# Mutational analysis of a nanobody designed against Protocadherin Fat 4

The target was a cadherin domain of human Protocadherin Fat 4.

Target sequence: FISQNALAADPSAVIGSVLTTIMAADPDEGANGEIEYEIINGDTDTFIVDRYSGDLRVASALVPSQLIYNLIVSATDLGPERRKSTTELTIILQGLDGPVF

Starting nanobody, numbered sequentially along the chain: EVQLVESGGGVVQPGGSLRLSCAASGFTLGSQNTYWYRQAAGIERELIASINVLGSTYYVDSVKGRFTISRDNSENTMYLQMNSLRAEDTGLYYCAKDKGILIGGNRPPPDFYYWGQGTLVTVSS

Predicted complex (target, then binder):
Amino acid sequence: FISQNALAADPSAVIGSVLTTIMAADPDEGANGEIEYEIINGDTDTFIVDRYSGDLRVASALVPSQLIYNLIVSATDLGPERRKSTTELTIILQGLDGPVF
Amino acid sequence: EVQLVESGGGVVQPGGSLRLSCAASGFTLGSQNTYWYRQAAGIERELIASINVLGSTYYVDSVKGRFTISRDNSENTMYLQMNSLRAEDTGLYYCAKDKGILIGGNRPPPDFYYWGQGTLVTVSS
């Protein structure tokens, strides 16, 4: 998959908001059909990923002066082979539509 | 509701040019990662170009230097300018938007994207 691991986040997003969902490409589910997701590097105070759903959420209030966040996220297949994949993710704060003061 | 509508396909001679359009609704195109795929007869869809939220672009080697992806945020429309067309460029061209961030694979499954209905490009001598 090619270089499109960036997403826009609204600076007004409230704590707990889901920004996107991390989705493992590998259809080979583990013995229990489980994949565990994790942020393994980057700003883990500001963002959190749900271990099982892959939902990427705001964990603390977004600061408009910090426009770019870089994370490394992982997906681990809990099946017999226990495959692990990682990707870099860039989160860009983009303002609300219309005039902003 | 997310919708993508392609247009601009047609019949063109080798060496010719076409410009495809992808009109988007239900989301703001400039804040999303979006893609052009093509599908030749008997072949799976292949990614040919993409543009991310930062405006960074990607092209597969076979179209690099000949195709240019762009977007017009005021019209909420993405474009693919195709120059120096070849017979192997014949196919159905789709625009797409992802539903999330893909990890662990070179080829996302078709249900990973919202797809348009496609526009046909025929390059014939």

All structures and outcomes reported here are computed predictions, plausible but untested by experiment.

## 1. N33V, Y58I and I101V

N33V, Y58I and I101V: predicted binding improved slightly over the starting design, and this candidate became the reference, the design on which further mutations were made. In CDR1, V33 gave up asparagine's hydrogen bonds to the backbone of target Q4 and A6, while I58 in CDR2 gained nonpolar contacts with target F1 and I2. In CDR3, V101 lost target L7 and L89 but kept its backbone pairing with target T21 and M23. The pose also shifted, and no single mutation could be credited.

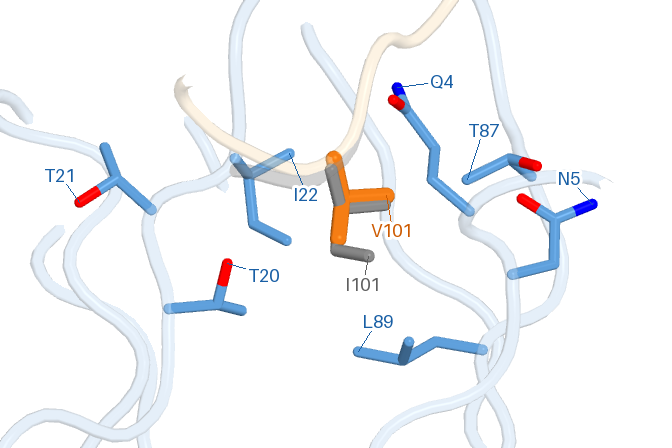
I101V near target T21, I22 and L89, with the old side chain gray, the new one orange and target residues blue. These views use one predicted model apiece and draw its polar contacts as dashes; only those that persist from model to model count as bonds in the text.

## 2. G26N, F27V and S50I

Swapping in G26N, F27V and S50I left the nanobody a far weaker predicted binder than the reference. Binder G26 and F27 had only grazed target F101, and binder S50 target F1. The candidate could not be placed reliably, and such marginal contacts did not explain the loss.

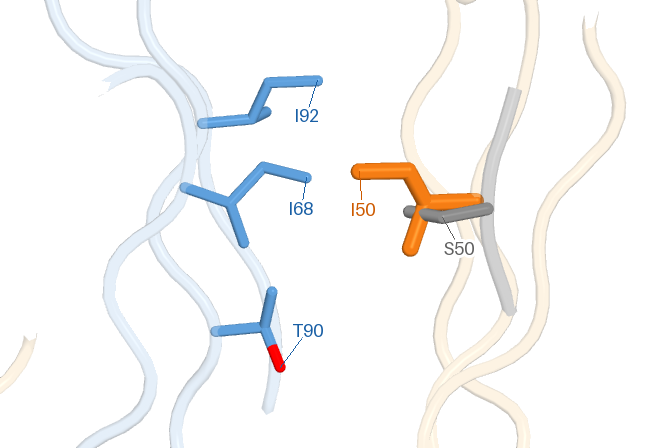
S50I, with the reference superimposed on the new pose, near target I68, T90 and I92.

## 3. S31R, I58Y and V101I

The S31R, I58Y and V101I candidate was set against the reference, and its predicted binding was about the same, so it was not kept. R31 preserved serine's backbone pairing with target A8, adding a salt bridge to target D10 and hydrogen bonds to the backbone of target Q94 and G95. I101 regained target L89. Losses may have offset these gains, as Y58 released target I2, and binder T28 left target L96 and P99.

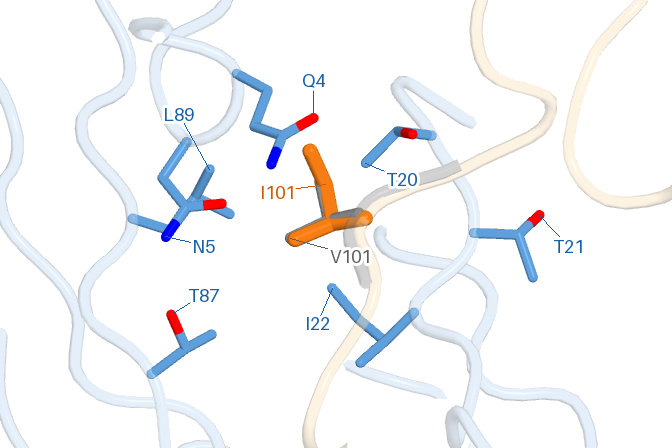
V101I among target N5, T20, I22 and L89.

## 4. S31Y and I58Y

With S31Y and I58Y made, binding was expected to be slightly better, and this candidate became the reference. Y31 retained the backbone pairing with target A8, lay against target A8, D10 and Q94, and hydrogen-bonded to the Q94 backbone. Unlike isoleucine, the restored Y58 made no persistent contact in this model, which suggested that the gain came from the broader surface covered by the ring at position 31.

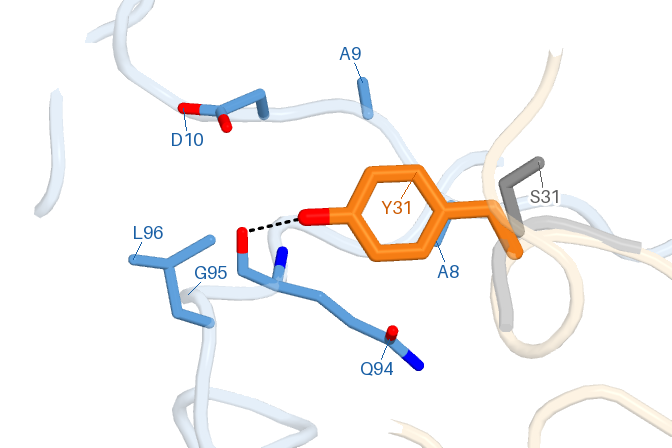
S31Y beside target A8, D10 and Q94.

## 5. V33T, D98L and I103V

V33T, D98L and I103V: modelled binding improved over the reference, and all three mutations were carried forward. V103 stayed among target I22, A75 and S85 to T87, although it lost isoleucine's reach to V73 and S74 and its backbone bond to target A25. Previously uninvolved, positions 33 and 98 now brushed target Q4, while binder V101 gained target L89 and binder P108 gained target F1. A smaller residue at 103, or removal of the charge at 98, may have let CDR3 settle better, but these effects were not separated.

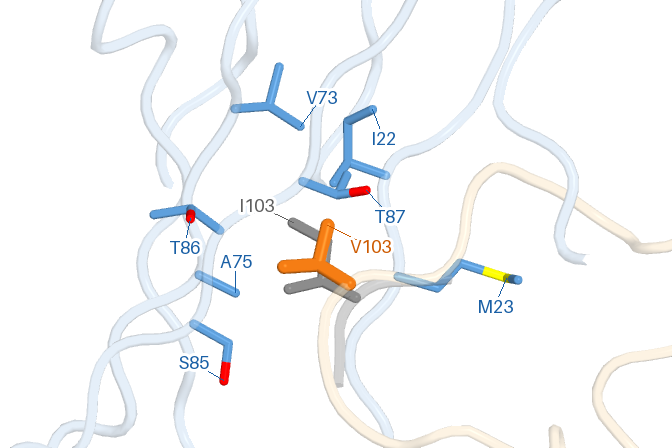
I103V among target I22, V73, A75, S85 and T87.

## 6. L98Y and L102W

Introducing L98Y and L102W produced a weaker predicted binder, and the reference stood. Y98 remained at the fringe of the interface, whereas W102 spread across target M23 to A25, where leucine had met only A25. Meanwhile, binder Y58, P108 and F112 lost target I2, F1 and A24, respectively. The larger rings may therefore have gained surface at their neighbours' expense.

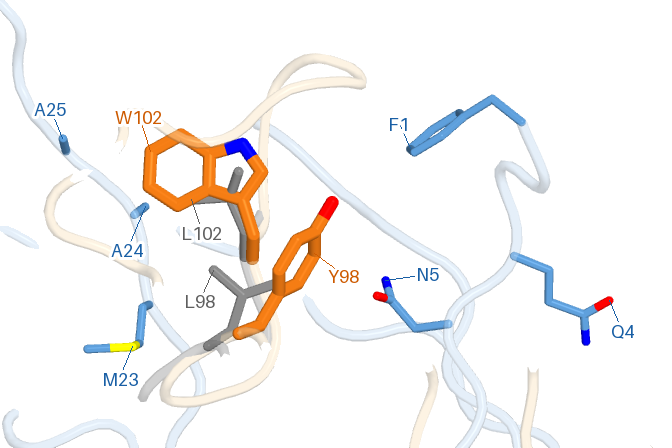
L102W and L98Y with target F1, N5 and M23 to A25.

## 7. T33N, K99M and V101I

Compared with the reference, the T33N, K99M and V101I candidate proved indistinguishable in computed binding and was set aside. N33 formed hydrogen bonds with target S3 and Q4 that threonine had lacked, M99 rested on target M23 as lysine had, and I101 additionally reached target Q4, L7 and T20. The extra contacts brought no evident benefit, perhaps partly because new hydrogen bonds often just replace bonds to water.

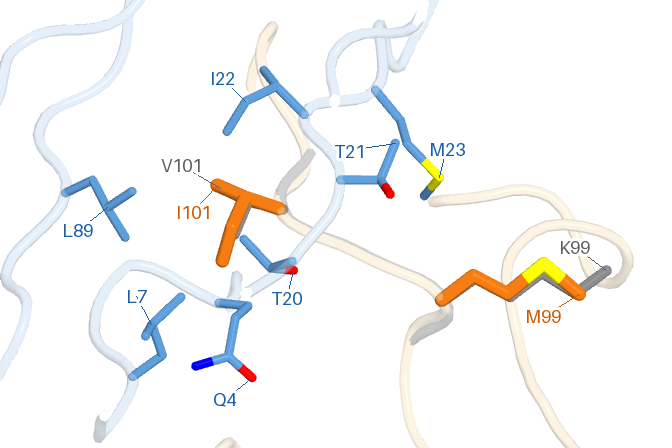
V101I and K99M near target L7, I22, M23 and L89.

## 8. Y31R and F112Y

With Y31R and F112Y in place, binding was likely to be comparable, and the reference was retained. R31 exchanged tyrosine's hydrogen bond to target D10 for a salt bridge. Y112 traded packing against target A24 and A25 for hydrogen bonds to the A24 backbone and target E29. Together, the polar gains appeared to balance the packing surrendered.

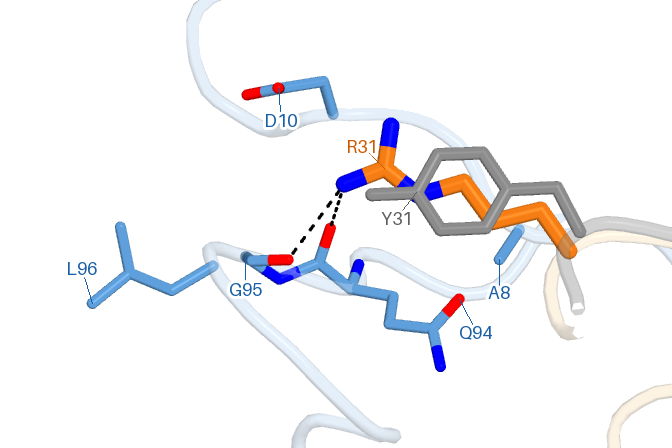
Y31R beside target A8, D10, Q94 and G95.

## 9. S56R, V101I and L102F

S56R, V101I and L102F: predicted binding held steady, leaving the reference unchanged. R56 just reached target Q4, where serine had made no stable contact. I101 added target N5, L7 and T20 to valine's partners, and position 102 moved from target A25 to A24. Again, a candidate with larger side chains touched more of the target without an evident advantage.

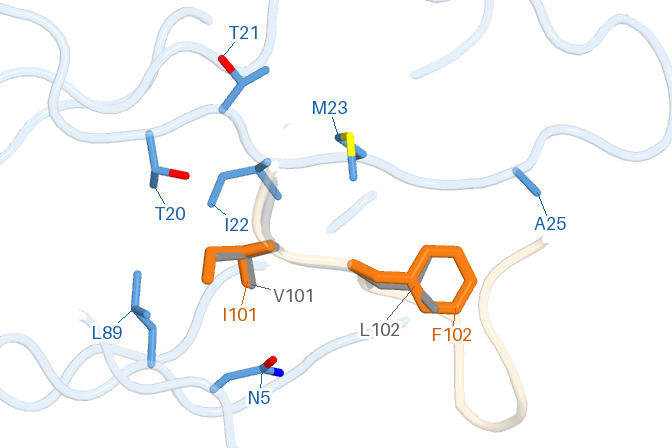
V101I and L102F with target N5, I22, M23, A25 and L89.

## 10. V53M, G100Q and V101Q

Substituting V53M, G100Q and V101Q gave a much weaker binder in the model, and the candidate was discarded. No dependable pose emerged. In the reference, V53 had contacted target L7, G100 had lain close to the target strand around T21, and V101 had paired with that strand while touching target I22 and L89. Glutamines could have crowded this pairing or put a polar amide on a hydrophobic patch, although V53M might also have contributed.

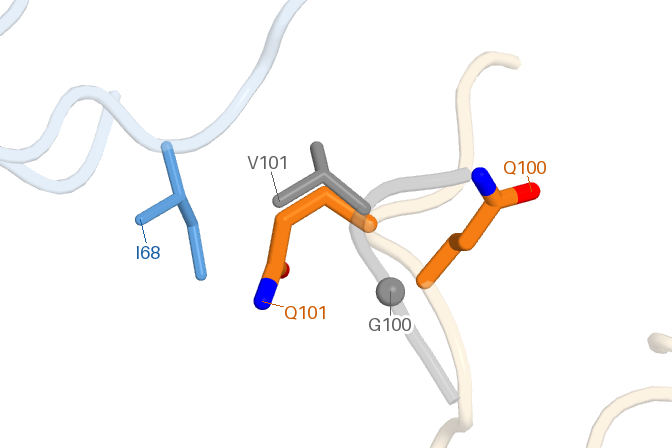
V101Q and G100Q, with the reference superimposed on the new pose, near target I68.

## 11. L102F and Y113I

The L102F and Y113I candidate was weighed against the reference, and its modelled binding was equivalent, so neither mutation was adopted. F102 again met target A24 instead of A25, and I113 lost tyrosine's glancing contact with target F1. Both positions seemed to tolerate these hydrophobic replacements.

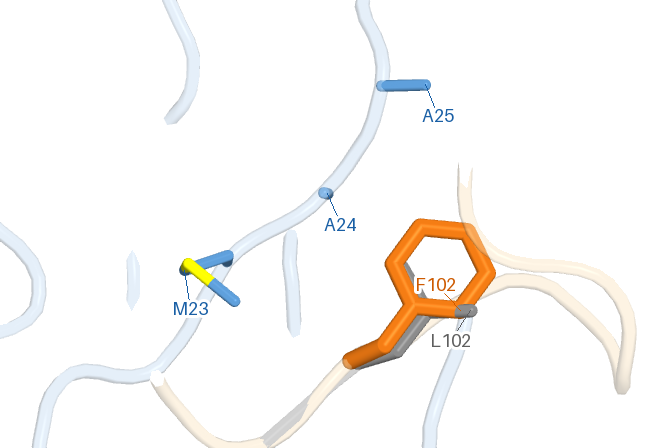
L102F alongside target M23, A24 and A25.

## 12. Y31F, V103Q and Y113V

Once Y31F, V103Q and Y113V were made, binding was expected to be far poorer, and the reference remained. The pose was too uncertain to assign contacts. F31 lacked the hydroxyl available for bonding to target D10, and binder Y113 had been peripheral. A plausible, though unisolated, cause was the longer, polar Q103, since valine had nestled against nonpolar target I22 and A75.

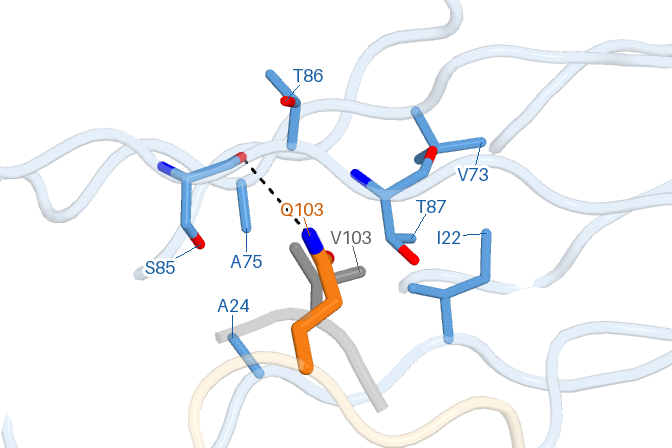
V103Q with target I22, V73, A75 and T87.

## 13. Y31L, V101L and P108V

Y31L, V101L and P108V: predicted binding deteriorated sharply versus the reference, which was kept. L31 lost both the packing and the hydrogen bond with target D10. L101 preserved the strand pairing and contacts with target I22 and L89, and V108 still met target F1. These modest changes did not fully explain so large a decline. Losing the rigidity of proline and the strand preference of β-branched valine may also have destabilised CDR3.

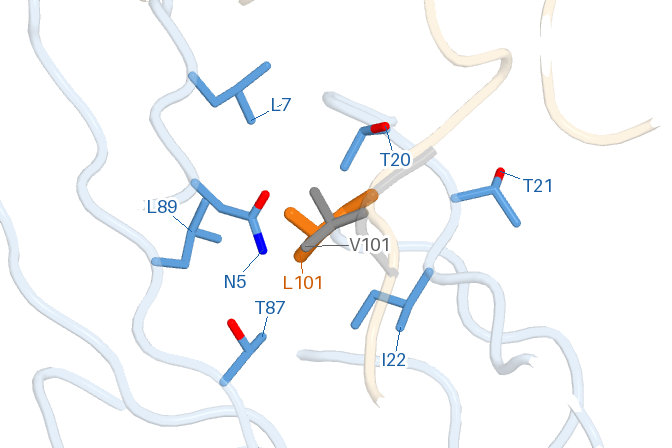
V101L among target N5, T20, I22 and L89.

## 14. Q32M, L54I and G104S

After Q32M, L54I and G104S were swapped in, the nanobody was predicted to bind much like the reference, and was not taken further. S104 hydrogen-bonded to the backbone of target A25, which glycine had only skimmed. Conversely, M32 lost glutamine's packing against target Q4, and I54 drew back from target I92, possibly cancelling that gain.

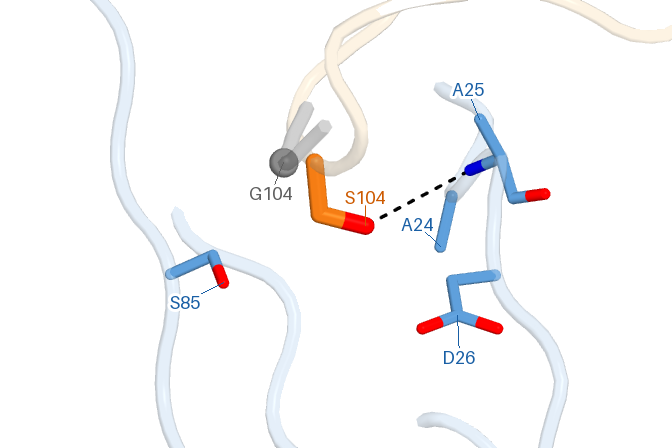
G104S near target A24, A25, D26 and S85.

## 15. Y35M, S50M and Y58D

Set against the reference, the Y35M, S50M and Y58D candidate was probably inferior in predicted binding and was not adopted. M35 lost tyrosine's contact with target F1 and its hydrogen bond to the target I2 backbone. M50 and D58 each now touched both residues, and D58 bonded to that backbone, but binder P108 left target F1. A flexible chain and a carboxylate may have suited this hydrophobic segment less well than two aromatic rings.

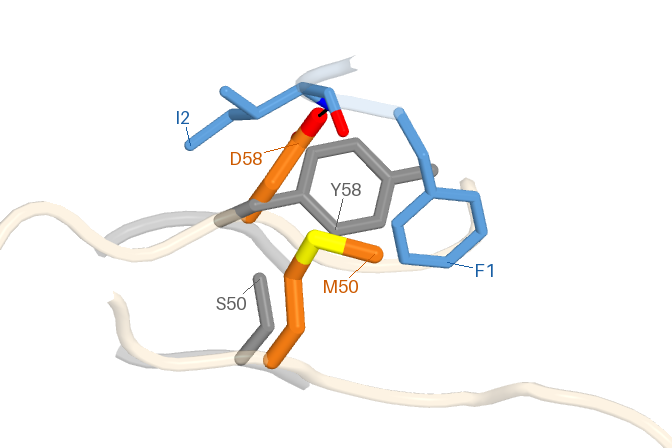
Y58D and S50M beside target F1 and I2.

## The final design and the preferences of the target

The best design was candidate 5, which carried S31Y, N33T, D98L, I101V and I103V relative to the start. It was predicted to bind far better than the starting nanobody, with moderate confidence in the modelled interface.

Final sequence: EVQLVESGGGVVQPGGSLRLSCAASGFTLGYQTTYWYRQAAGIERELIASINVLGSTYYVDSVKGRFTISRDNSENTMYLQMNSLRAEDTGLYYCAKLKGVLVGGNRPPPDFYYWGQGTLVTVSS

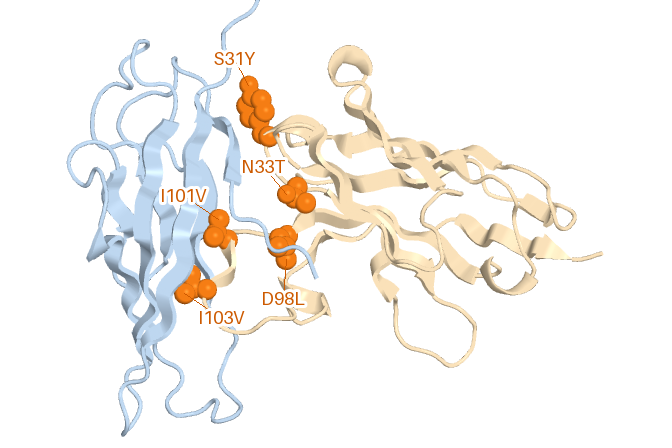
The final complex, with the target pale blue, the binder pale orange and side chains that differ from the start as orange spheres.

The predictions favoured a CDR3 that paired its backbone with target T21 and M23 and presented compact, β-branched hydrophobic side chains: valine or isoleucine at 101, against target I22 and L89, and valine at 103, against target I22 and A75. At binder position 31 they favoured tyrosine or arginine, each able to cover target A8 and bond to target D10. Binder Y35, L47, Y58 and P108 supplied aromatic and aliphatic cover for target F1 and I2, while binder V53 and L54 met target L7 and I92. Beside target M23 to A25, leucine or phenylalanine was tolerated at 102, and phenylalanine or tyrosine at 112.

The predictions disfavoured candidates with glutamine at binder positions 100, 101 or 103, large rings at both 98 and 102, Y31L combined with V101L and P108V, or G26N combined with F27V and S50I. Replacing Y35, S50 and Y58 together was probably also unfavourable. Because every candidate carried several mutations, these cautions applied most firmly to the combinations tested.